The target is a ferrous iron transporter FeoA-like domain-containing protein, possibly a single domain of it.

Target sequence (residues written without a prefix): MSESIQLHLLQRGQHGTITKVNGTGALRRRFVEMGIVKGETILLERHAPLGDPMAYFIKGYHLALRKEEAAQIEVVLG

Starting antibody Fv (heavy chain H: and light chain L:, each numbered sequentially): VH: QVQLKQSDAELVKPGASVKISCKASGYTFEIYAMHWVKQKPEQGLDWIGYILPMIDWTKYNEKFKDKVTLTADKSSSTASMHLNSLTSEDSAVYFCKRTGPGEFYWGQGTTLTVSS VL: DILMTQSHKFMSTSVGDRVSITCKASQDVKNNVAWYQQKPGRSPKVLIYSASSRYTGVPDRFTGSGSGTDFTLTISNVQSEDLTDYFCQQDYSPHSTFGVGTKLELK

Folding the sequences together gives this model.
Amino acid sequence: MSESIQLHLLQRGQHGTITKVNGTGALRRRFVEMGIVKGETILLERHAPLGDPMAYFIKGYHLALRKEEAAQIEVVLG
Amino acid sequence: QVQLKQSDAELVKPGASVKISCKASGYTFEIYAMHWVKQKPEQGLDWIGYILPMIDWTKYNEKFKDKVTLTADKSSSTASMHLNSLTSEDSAVYFCKRTGPGEFYWGQGTTLTVSS
Amino acid sequence: DILMTQSHKFMSTSVGDRVSITCKASQDVKNNVAWYQQKPGRSPKVLIYSASSRYTGVPDRFTGSGSGTDFTLTISNVQSEDLTDYFCQQDYSPHSTFGVGTKLELK
Repeated sequence: MSESIQLHLLQRGQHGTITKVNGTGALRRRFVEMGIVKGETILLERHAPLGDPMAYFIKGYHLALRKEEAAQIEVVLG
Repeated sequence: QVQLKQSDAELVKPGASVKISCKASGYTFEIYAMHWVKQKPEQGLDWIGYILPMIDWTKYNEKFKDKVTLTADKSSSTASMHLNSLTSEDSAVYFCKRTGPGEFYWGQGTTLTVSS
Repeated sequence: DILMTQSHKFMSTSVGDRVSITCKASQDVKNNVAWYQQKPGRSPKVLIYSASSRYTGVPDRFTGSGSGTDFTLTISNVQSEDLTDYFCQQDYSPHSTFGVGTKLELK
């Protein structure tokens, strides 16, 4: 049983399965609109040199997240 | 409503360079990748690459990496594809596309004709 | 790269028929397959995504099935406007790839 971590802690090339989406109001609606929901697999493809923002691949498409947005999402490795 | 509006058809000579643009509206331009696809009449669709505007990150199909440069201008919500050293093999229709959760938006296509 | 193979470049049918167009992936792509229709001079129009989800506004006669490596687009009660090109696409990997297409023609 894998320990969950915050999404921004994935390393390049790692996959995580989303276990929890935190945040409320507009932020949570935004995550749902972007397809960021429990059970989905997400891959960190790359981040900017300073670690923010980050480029992810989820559900067949690429999207960028800020570190503080990614920190609201929990994943288990694999 | 999401729209992708591409620049007009181009007729250019061999050896020249050209820029094909794709202006996006109706969504947050910088957070989704903009993909480019080539289609020759007798051939299927060839994925060229994408640009993710927020971090200015590009990924290219190896087949196209020496032919194509992708750029994005966040202030105008415009992605551009630059093709260099044009030959007749570059004559095709080029599409931009943006894919998201249950979302599949394509530009109208830009016809490039390379002719002497 | 993941190769998407459509074994039939051309298929003949008649209005009112049922036709199935197949697509095979060179590796497991789960359900991350989309089907497109493309009419001459137009951009591709998505019909099916996630292997079997019908896109908004697409008629019920279009259905998608399959998972893993074998995928099928089925058109029931073929209409004259359906006699055009169909492509499969995988979005499983960051390097999206397309089938070469299948042209549906009048018998």

All structures and binding outcomes here come from computational prediction, and none has been measured in an experiment.

The H:G100->F variant's engagement with the target is predicted to fade relative to the starting design. The glycine, in CDR-H3, only grazes the target's Y61. Phenylalanine could in principle stack against that ring, but the variant has no reliable modelled pose, so the contacts cannot show what is lost. The starting design is retained.

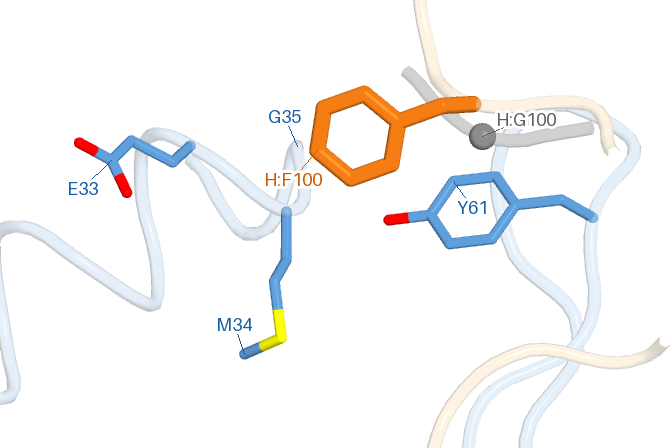
H:G100->F near E33, M34, G35 and Y61, with the old side chain in gray, the new one in orange and the target's residues in blue. Throughout, dashed lines are the polar contacts of just the one model drawn; some don't hold up in repeat predictions, and the text doesn't count them.

If the binder undergoes H:L52->V + H:M54->I + H:W57->V + H:G100->R, its complex with the target is expected to form about as readily. In CDR-H2, H:L52 rests on A55, L63 and A64, whereas valine hardly reaches A55 and A64. H:I54 keeps the methionine's contact with P53 but not with A64, and H:V57 keeps the tryptophan's contact with R46 but not with E45 or A55.

In CDR-H3, H:R100 lies against Y61 and hydrogen-bonds to it and to the backbone of E33, while H:T99 and H:P101 lose their hold on Y61. H:K59 gains a salt bridge with E45. New polar contacts may offset the lost packing, though the replacements cannot be judged separately. None is carried forward.

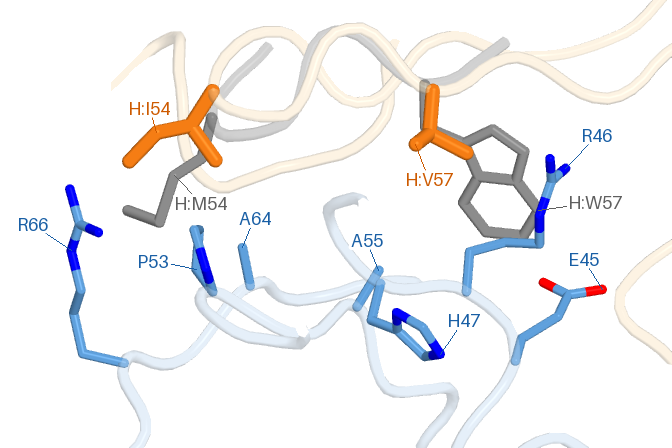
H:M54->I and H:W57->V with E45, R46, P53, A55 and A64.

Introduced into the binder, H:H35->S gives a predicted affinity that is improved. The histidine, in CDR-H1, just brushes H62, and the serine makes no lasting contact with the target. Elsewhere, L:P94 loses its packing against E45. A smaller residue might let the neighboring loops settle more comfortably, but the contacts do not explain the gain. This variant becomes the best design so far.

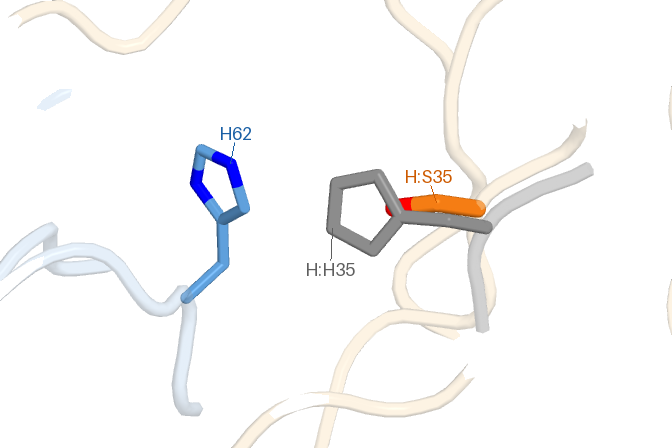
H:H35->S beside the target's H62.

The H:P101->R variant's engagement with the target is predicted to weaken. The proline, in CDR-H3, touches both M34 and G35, at the end of a target helix, and the strand residue Y61. Arginine keeps M34 and G35, adds V32 and hydrogen-bonds to its backbone, but leaves Y61. A flexible, charged side chain on the helix alone may be a poor substitute for a ring that spans helix and strand. The proline stays.

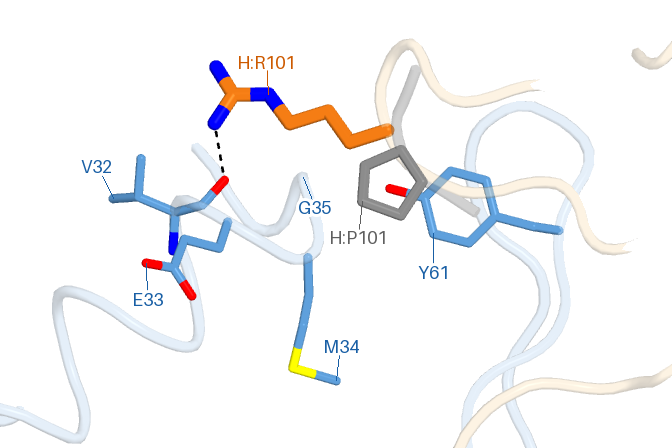
H:P101->R among V32, M34, G35 and Y61.

With H:L52->D, the complex is expected to form about as readily as that of the best design so far. Aspartate is ill suited to the nonpolar patch of A55, L63 and A64 that the leucine covers, and it makes no stable contact there. The binder shifts, losing the backbone hydrogen bonds from H:I31 to A64 and from H:A33 to H62, while H:W57 gains H47 and A48 and H:Y50 settles against E45. The altered pose seems to compensate, but it offers no advantage and the leucine is kept.

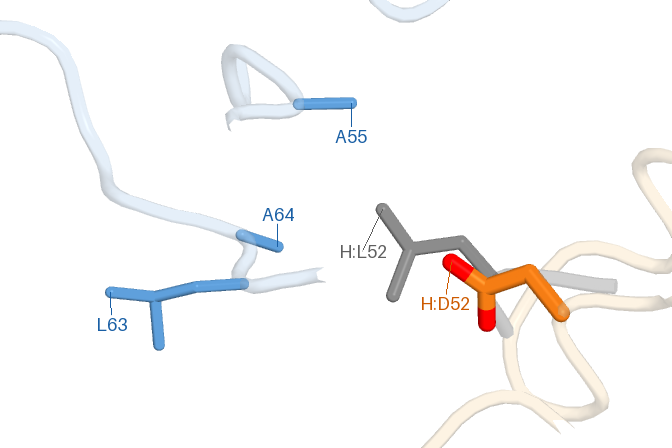
H:L52->D facing A55, L63 and A64.

The replacement H:G100->S gives a computed affinity that is compromised. The glycine's faint contact with Y61 becomes a hydrogen bond involving the backbone, but H:Y32 in the adjacent CDR-H1 loses its packing on Y61 and L63. The new bond apparently does not repay that loss, and serine is not adopted.

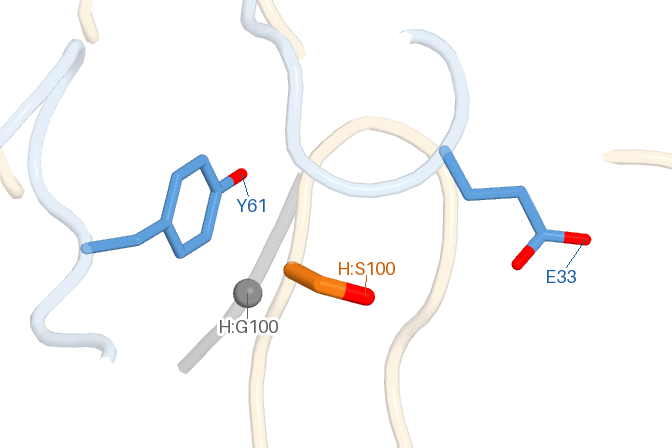
H:G100->S with E33 and Y61.

The L:P94->F variant's engagement with the target is predicted to fade sharply. This CDR-L3 proline sits against F57, and with phenylalanine no dependable pose emerges. Proline both restrains a loop and presents a compact nonpolar surface, and a large aromatic side chain may sacrifice both benefits. The best design so far is unchanged.

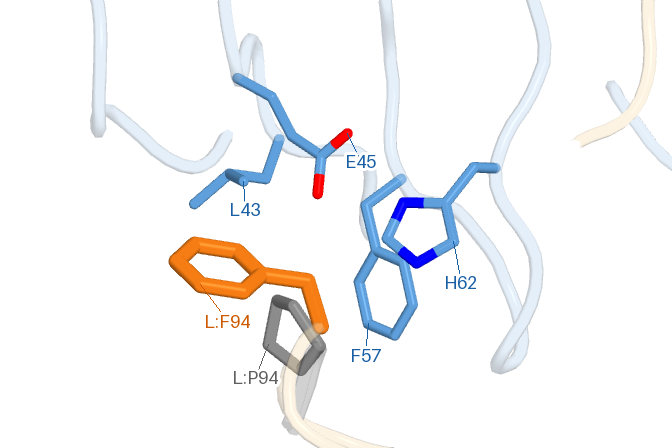
L:P94->F near L43, E45, F57 and H62.

If the binder undergoes H:A33->L + H:I55->F + H:T99->Y + L:P94->N, its complex is expected to form far less readily. Before the change, H:A33 lies against H62 and shares a backbone hydrogen bond with it, H:I55 covers R46, A48 and P53, H:T99 touches Y61, and L:P94 touches F57. The variant enlarges the heavy-chain residues and makes the light-chain one polar, and it cannot be placed on the target with confidence. Crowding is plausible, but no single replacement can be blamed, and all are discarded.

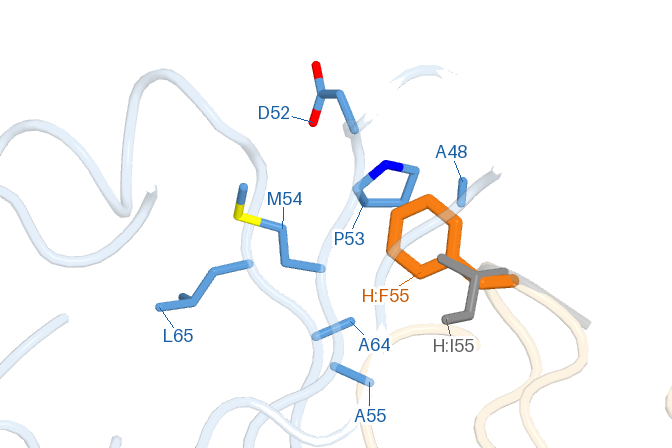
H:I55->F laid onto the earlier design's pose, near A48, D52, P53, M54 and A55.

Introduced into the binder, H:P101->H gives a predicted affinity that is higher. Histidine preserves the proline's contacts with M34, G35 and Y61 and extends them to E33 and K59. Its flat, polar ring seems to suit a site that mixes aromatic and charged neighbors, and unlike arginine it continues to span helix and strand. Contact with L63 passes from H:L52 to H:I31, and H:A33 loses its backbone hydrogen bond with H62. The best design so far now carries H:H35->S + H:P101->H.

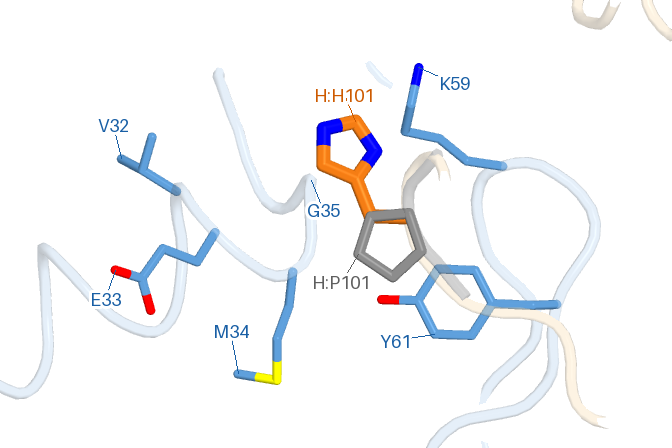
H:P101->H among E33, M34, G35, K59 and Y61.

The H:G100->V variant's engagement with the target is predicted to fall steeply. Valine packs against Y61 more fully than glycine does, but H:H101 loses that same ring, and the return of the H:A33 bond to H62 does not make up the deficit. Every lone replacement tried here is unfavorable, perhaps because glycine's backbone freedom helps its neighbors reach Y61. Arginine is tolerated only as part of a combination. The glycine stays.

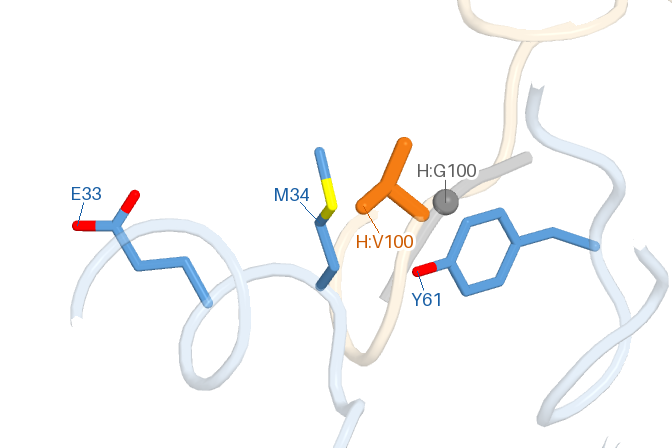
H:G100->V with E33, M34 and Y61.

With H:I55->V, the complex is expected to form less readily. The shorter CDR-H2 side chain holds P53 but no longer reaches R46 or A48. H:W57 moves from E45 toward H47 and A48, and H:H101 loses Y61. This target loop appears to reward a residue long enough to lie across it, and valine is not kept.

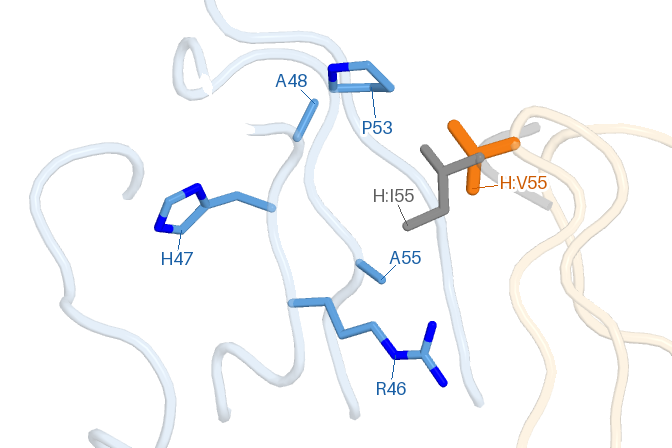
H:I55->V near R46, A48 and P53.

The replacement L:P94->I gives a computed affinity that is reduced. In the best design so far, the proline touches L43, E45 and F57. Isoleucine retains all of these and adds H62, so the contacts do not account for the decline. Together with the phenylalanine result, this suggests that proline matters for the shape it gives CDR-L3, and it remains in place.

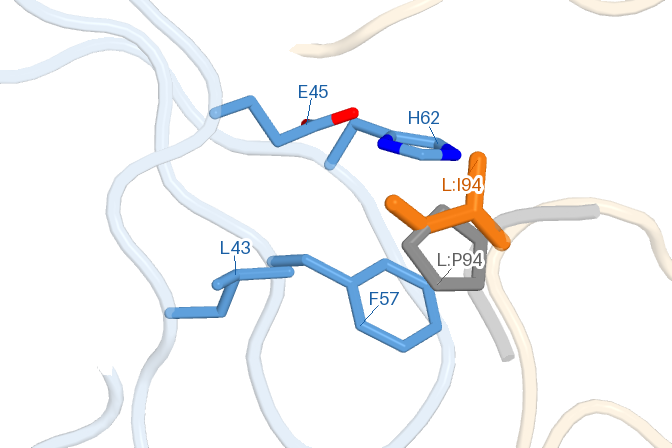
L:P94->I with L43, E45, F57 and H62.

The H:T99->Y variant's engagement with the target is predicted to diminish. Threonine, in CDR-H3, packs against Y61, whereas the larger tyrosine only skims G60 and Y61, and H:H101 loses K59. A compact, branched side chain probably fits beside Y61 better than a long aromatic one. The replacement is dropped.

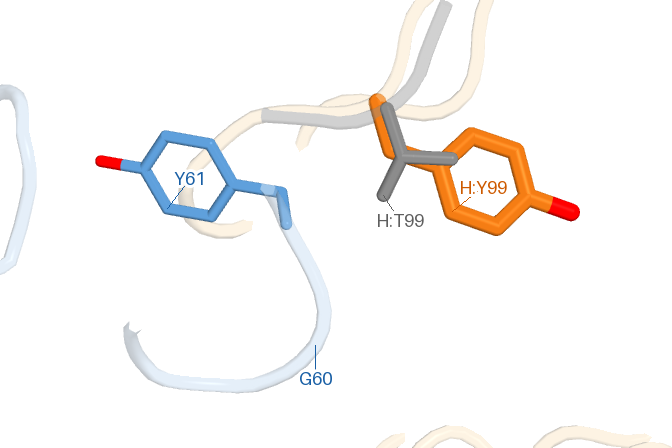
H:T99->Y beside G60 and Y61.

If the binder undergoes H:I55->P, its complex is expected to form much less readily. Like valine, proline keeps P53 and gives up R46 and A48, and H:W57 again leaves E45 and picks up H47. The heavier penalty may reflect proline's constraint on the CDR-H2 backbone, added to its short reach. The best design so far stands.

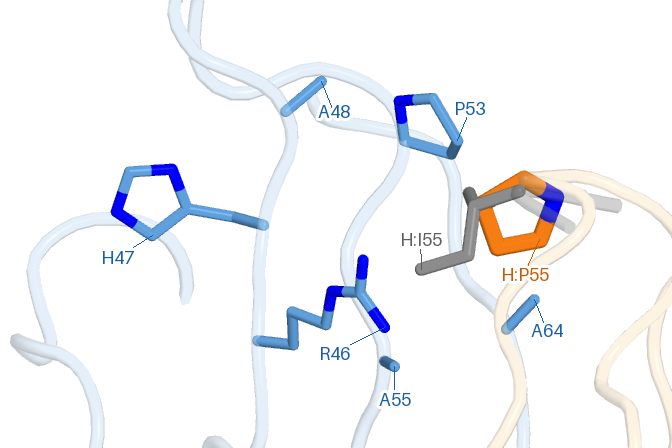
H:I55->P near R46, A48 and P53.

Introduced together, H:S35->H + H:I55->Y + H:T99->I + L:S93->L give a predicted affinity that is improved. H:Y55 lies across A48, P49 and P53, giving up R46 but adding P49, and aromatic rings generally pack well against prolines. H:I99 keeps the threonine's contact with Y61 using a wholly nonpolar branched side chain. The restored H:H35 again just brushes H62, and L:L93 loses the serine's slight contact with F57.

Around them, H:Y50 moves its hydrogen bond from E45 to R46, H:W57 exchanges E45 for H47 and P53, and L:D91 leaves G60. Fuller coverage of the proline-rich loop is a plausible source of the gain, but no replacement is tested alone. All four join H:H101 in the new best design so far.

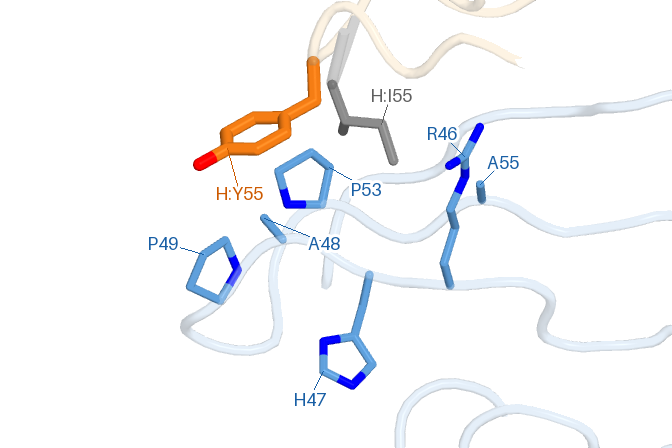
H:I55->Y with R46, A48, P49 and P53.

The H:A33->V variant's engagement with the target is predicted to drop markedly. Valine touches H62 as alanine does, but the rest of CDR-H1 suffers: H:I31 loses its backbone hydrogen bond with A64, and both H:I31 and H:Y32 lose L63. The added bulk probably holds the loop away from the target strand. New contacts from H:Y50 and H:K59 to E45 do not compensate, and alanine is retained.

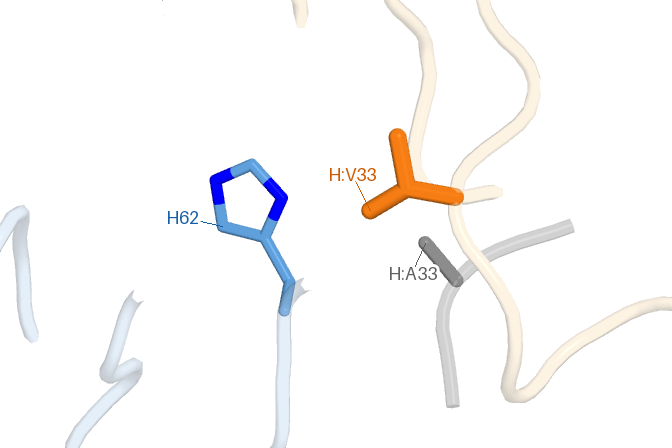
H:A33->V against the target's H62.

With H:T28->S + H:E30->R + H:I31->L + H:H35->Y, the complex is expected to form less readily. Neither residue at H:28 holds the target, H:R30 loses the glutamate's faint contact with A64, and H:L31 keeps neither the packing on L63 nor the backbone bond with A64. H:Y35 presses against H62 and hydrogen-bonds to its side chain and backbone, but the pose shifts. H:Y32 leaves L63, H:A33 leaves H62, and H:Y50 turns from R46 to E45, which also pairs with H:K59. The new polar contacts seem not to replace the original seating of CDR-H1, although the cause cannot be assigned to one replacement. The set is rejected.

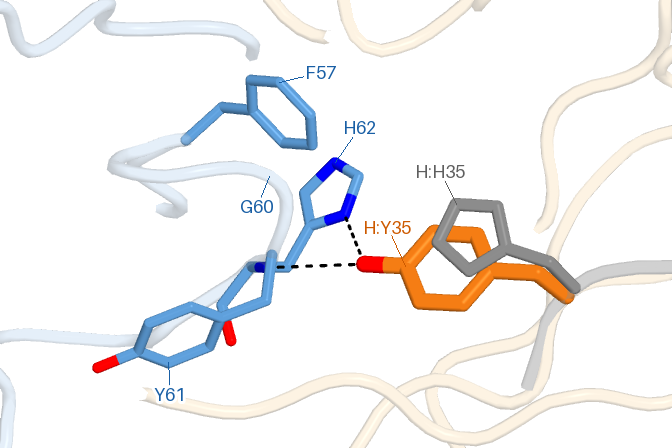
H:H35->Y near F57, G60, Y61 and H62, with the old binder laid onto the new pose.

The replacement H:E30->P gives a computed affinity that is severely compromised. The glutamate scarcely touches A64 and the proline makes no lasting contact, so the effect is probably indirect, through the CDR-H1 backbone. The binder shifts, H:I31 loses L63 and its bond with A64, and H:Y32 loses Y61. H:Y50 and H:K59 once more engage E45 without rescuing the complex, and the glutamate stays.

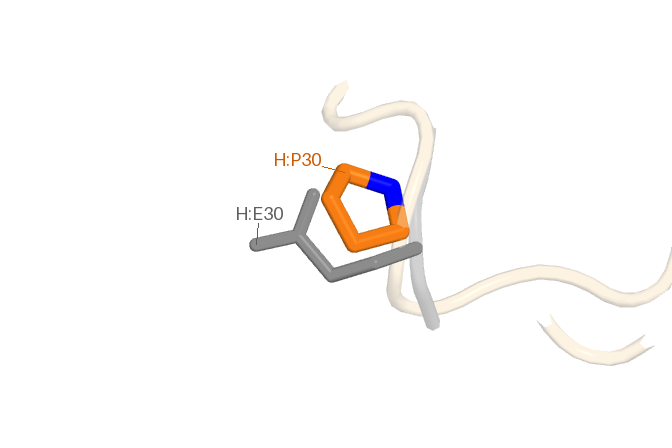
H:E30->P with the old binder laid onto the new pose, where no target residue is close enough to be drawn.

The best design overall differs from the start by H:I55->Y + H:T99->I + H:P101->H + L:S93->L, with H:35 back to histidine. Its predicted binding is far better than that of the starting design, and its interface is modelled with confidence.

Final sequence: VH: QVQLKQSDAELVKPGASVKISCKASGYTFEIYAMHWVKQKPEQGLDWIGYILPMYDWTKYNEKFKDKVTLTADKSSSTASMHLNSLTSEDSAVYFCKRIGHGEFYWGQGTTLTVSS VL: DILMTQSHKFMSTSVGDRVSITCKASQDVKNNVAWYQQKPGRSPKVLIYSASSRYTGVPDRFTGSGSGTDFTLTISNVQSEDLTDYFCQQDYLPHSTFGVGTKLELK

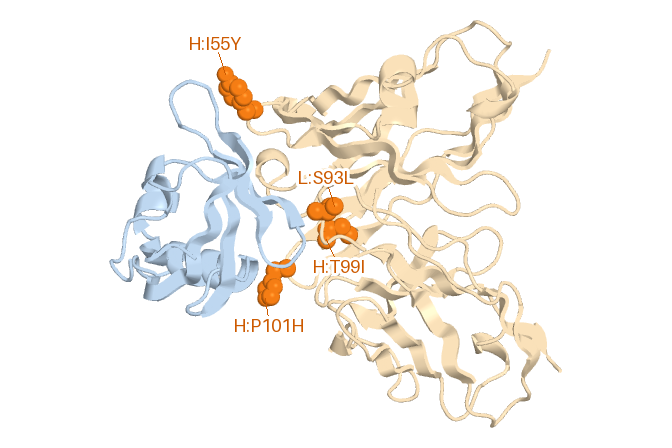
The whole final complex, with the target in pale blue, the binder in pale orange and the side chains that differ from the start as orange spheres.

The predictions favor a binder that lies closely along the target strand from Y61 to A64. H:I31 packs on L63 and pairs with the backbone of A64, H:Y32 covers Y61 and L63, and a small H:A33 fits against H62. Beside Y61, they favor a compact branched residue at H:99, glycine at H:100, and histidine at H:101 to reach across to E33, M34 and G35. Toward the loop containing A48, P49 and P53, the preferred design presents the broad aromatic surfaces of H:Y55 and H:W57, although the tyrosine's benefit is seen only in combination. H:M54 adds packing on P53, A64 and R66, H:Y50 and H:T58 hydrogen-bond to R46, and proline is preferred at L:94, next to H62. H:52 is more forgiving.

The predictions disfavor added bulk at H:33, short side chains at H:55, tyrosine at H:99, arginine at H:101, lone replacements of H:G100 or L:P94, and proline at H:30. An extra hydrogen bond or salt bridge, particularly to E45, brings no predicted gain in these variants when it comes at the cost of the packing around Y61 and L63.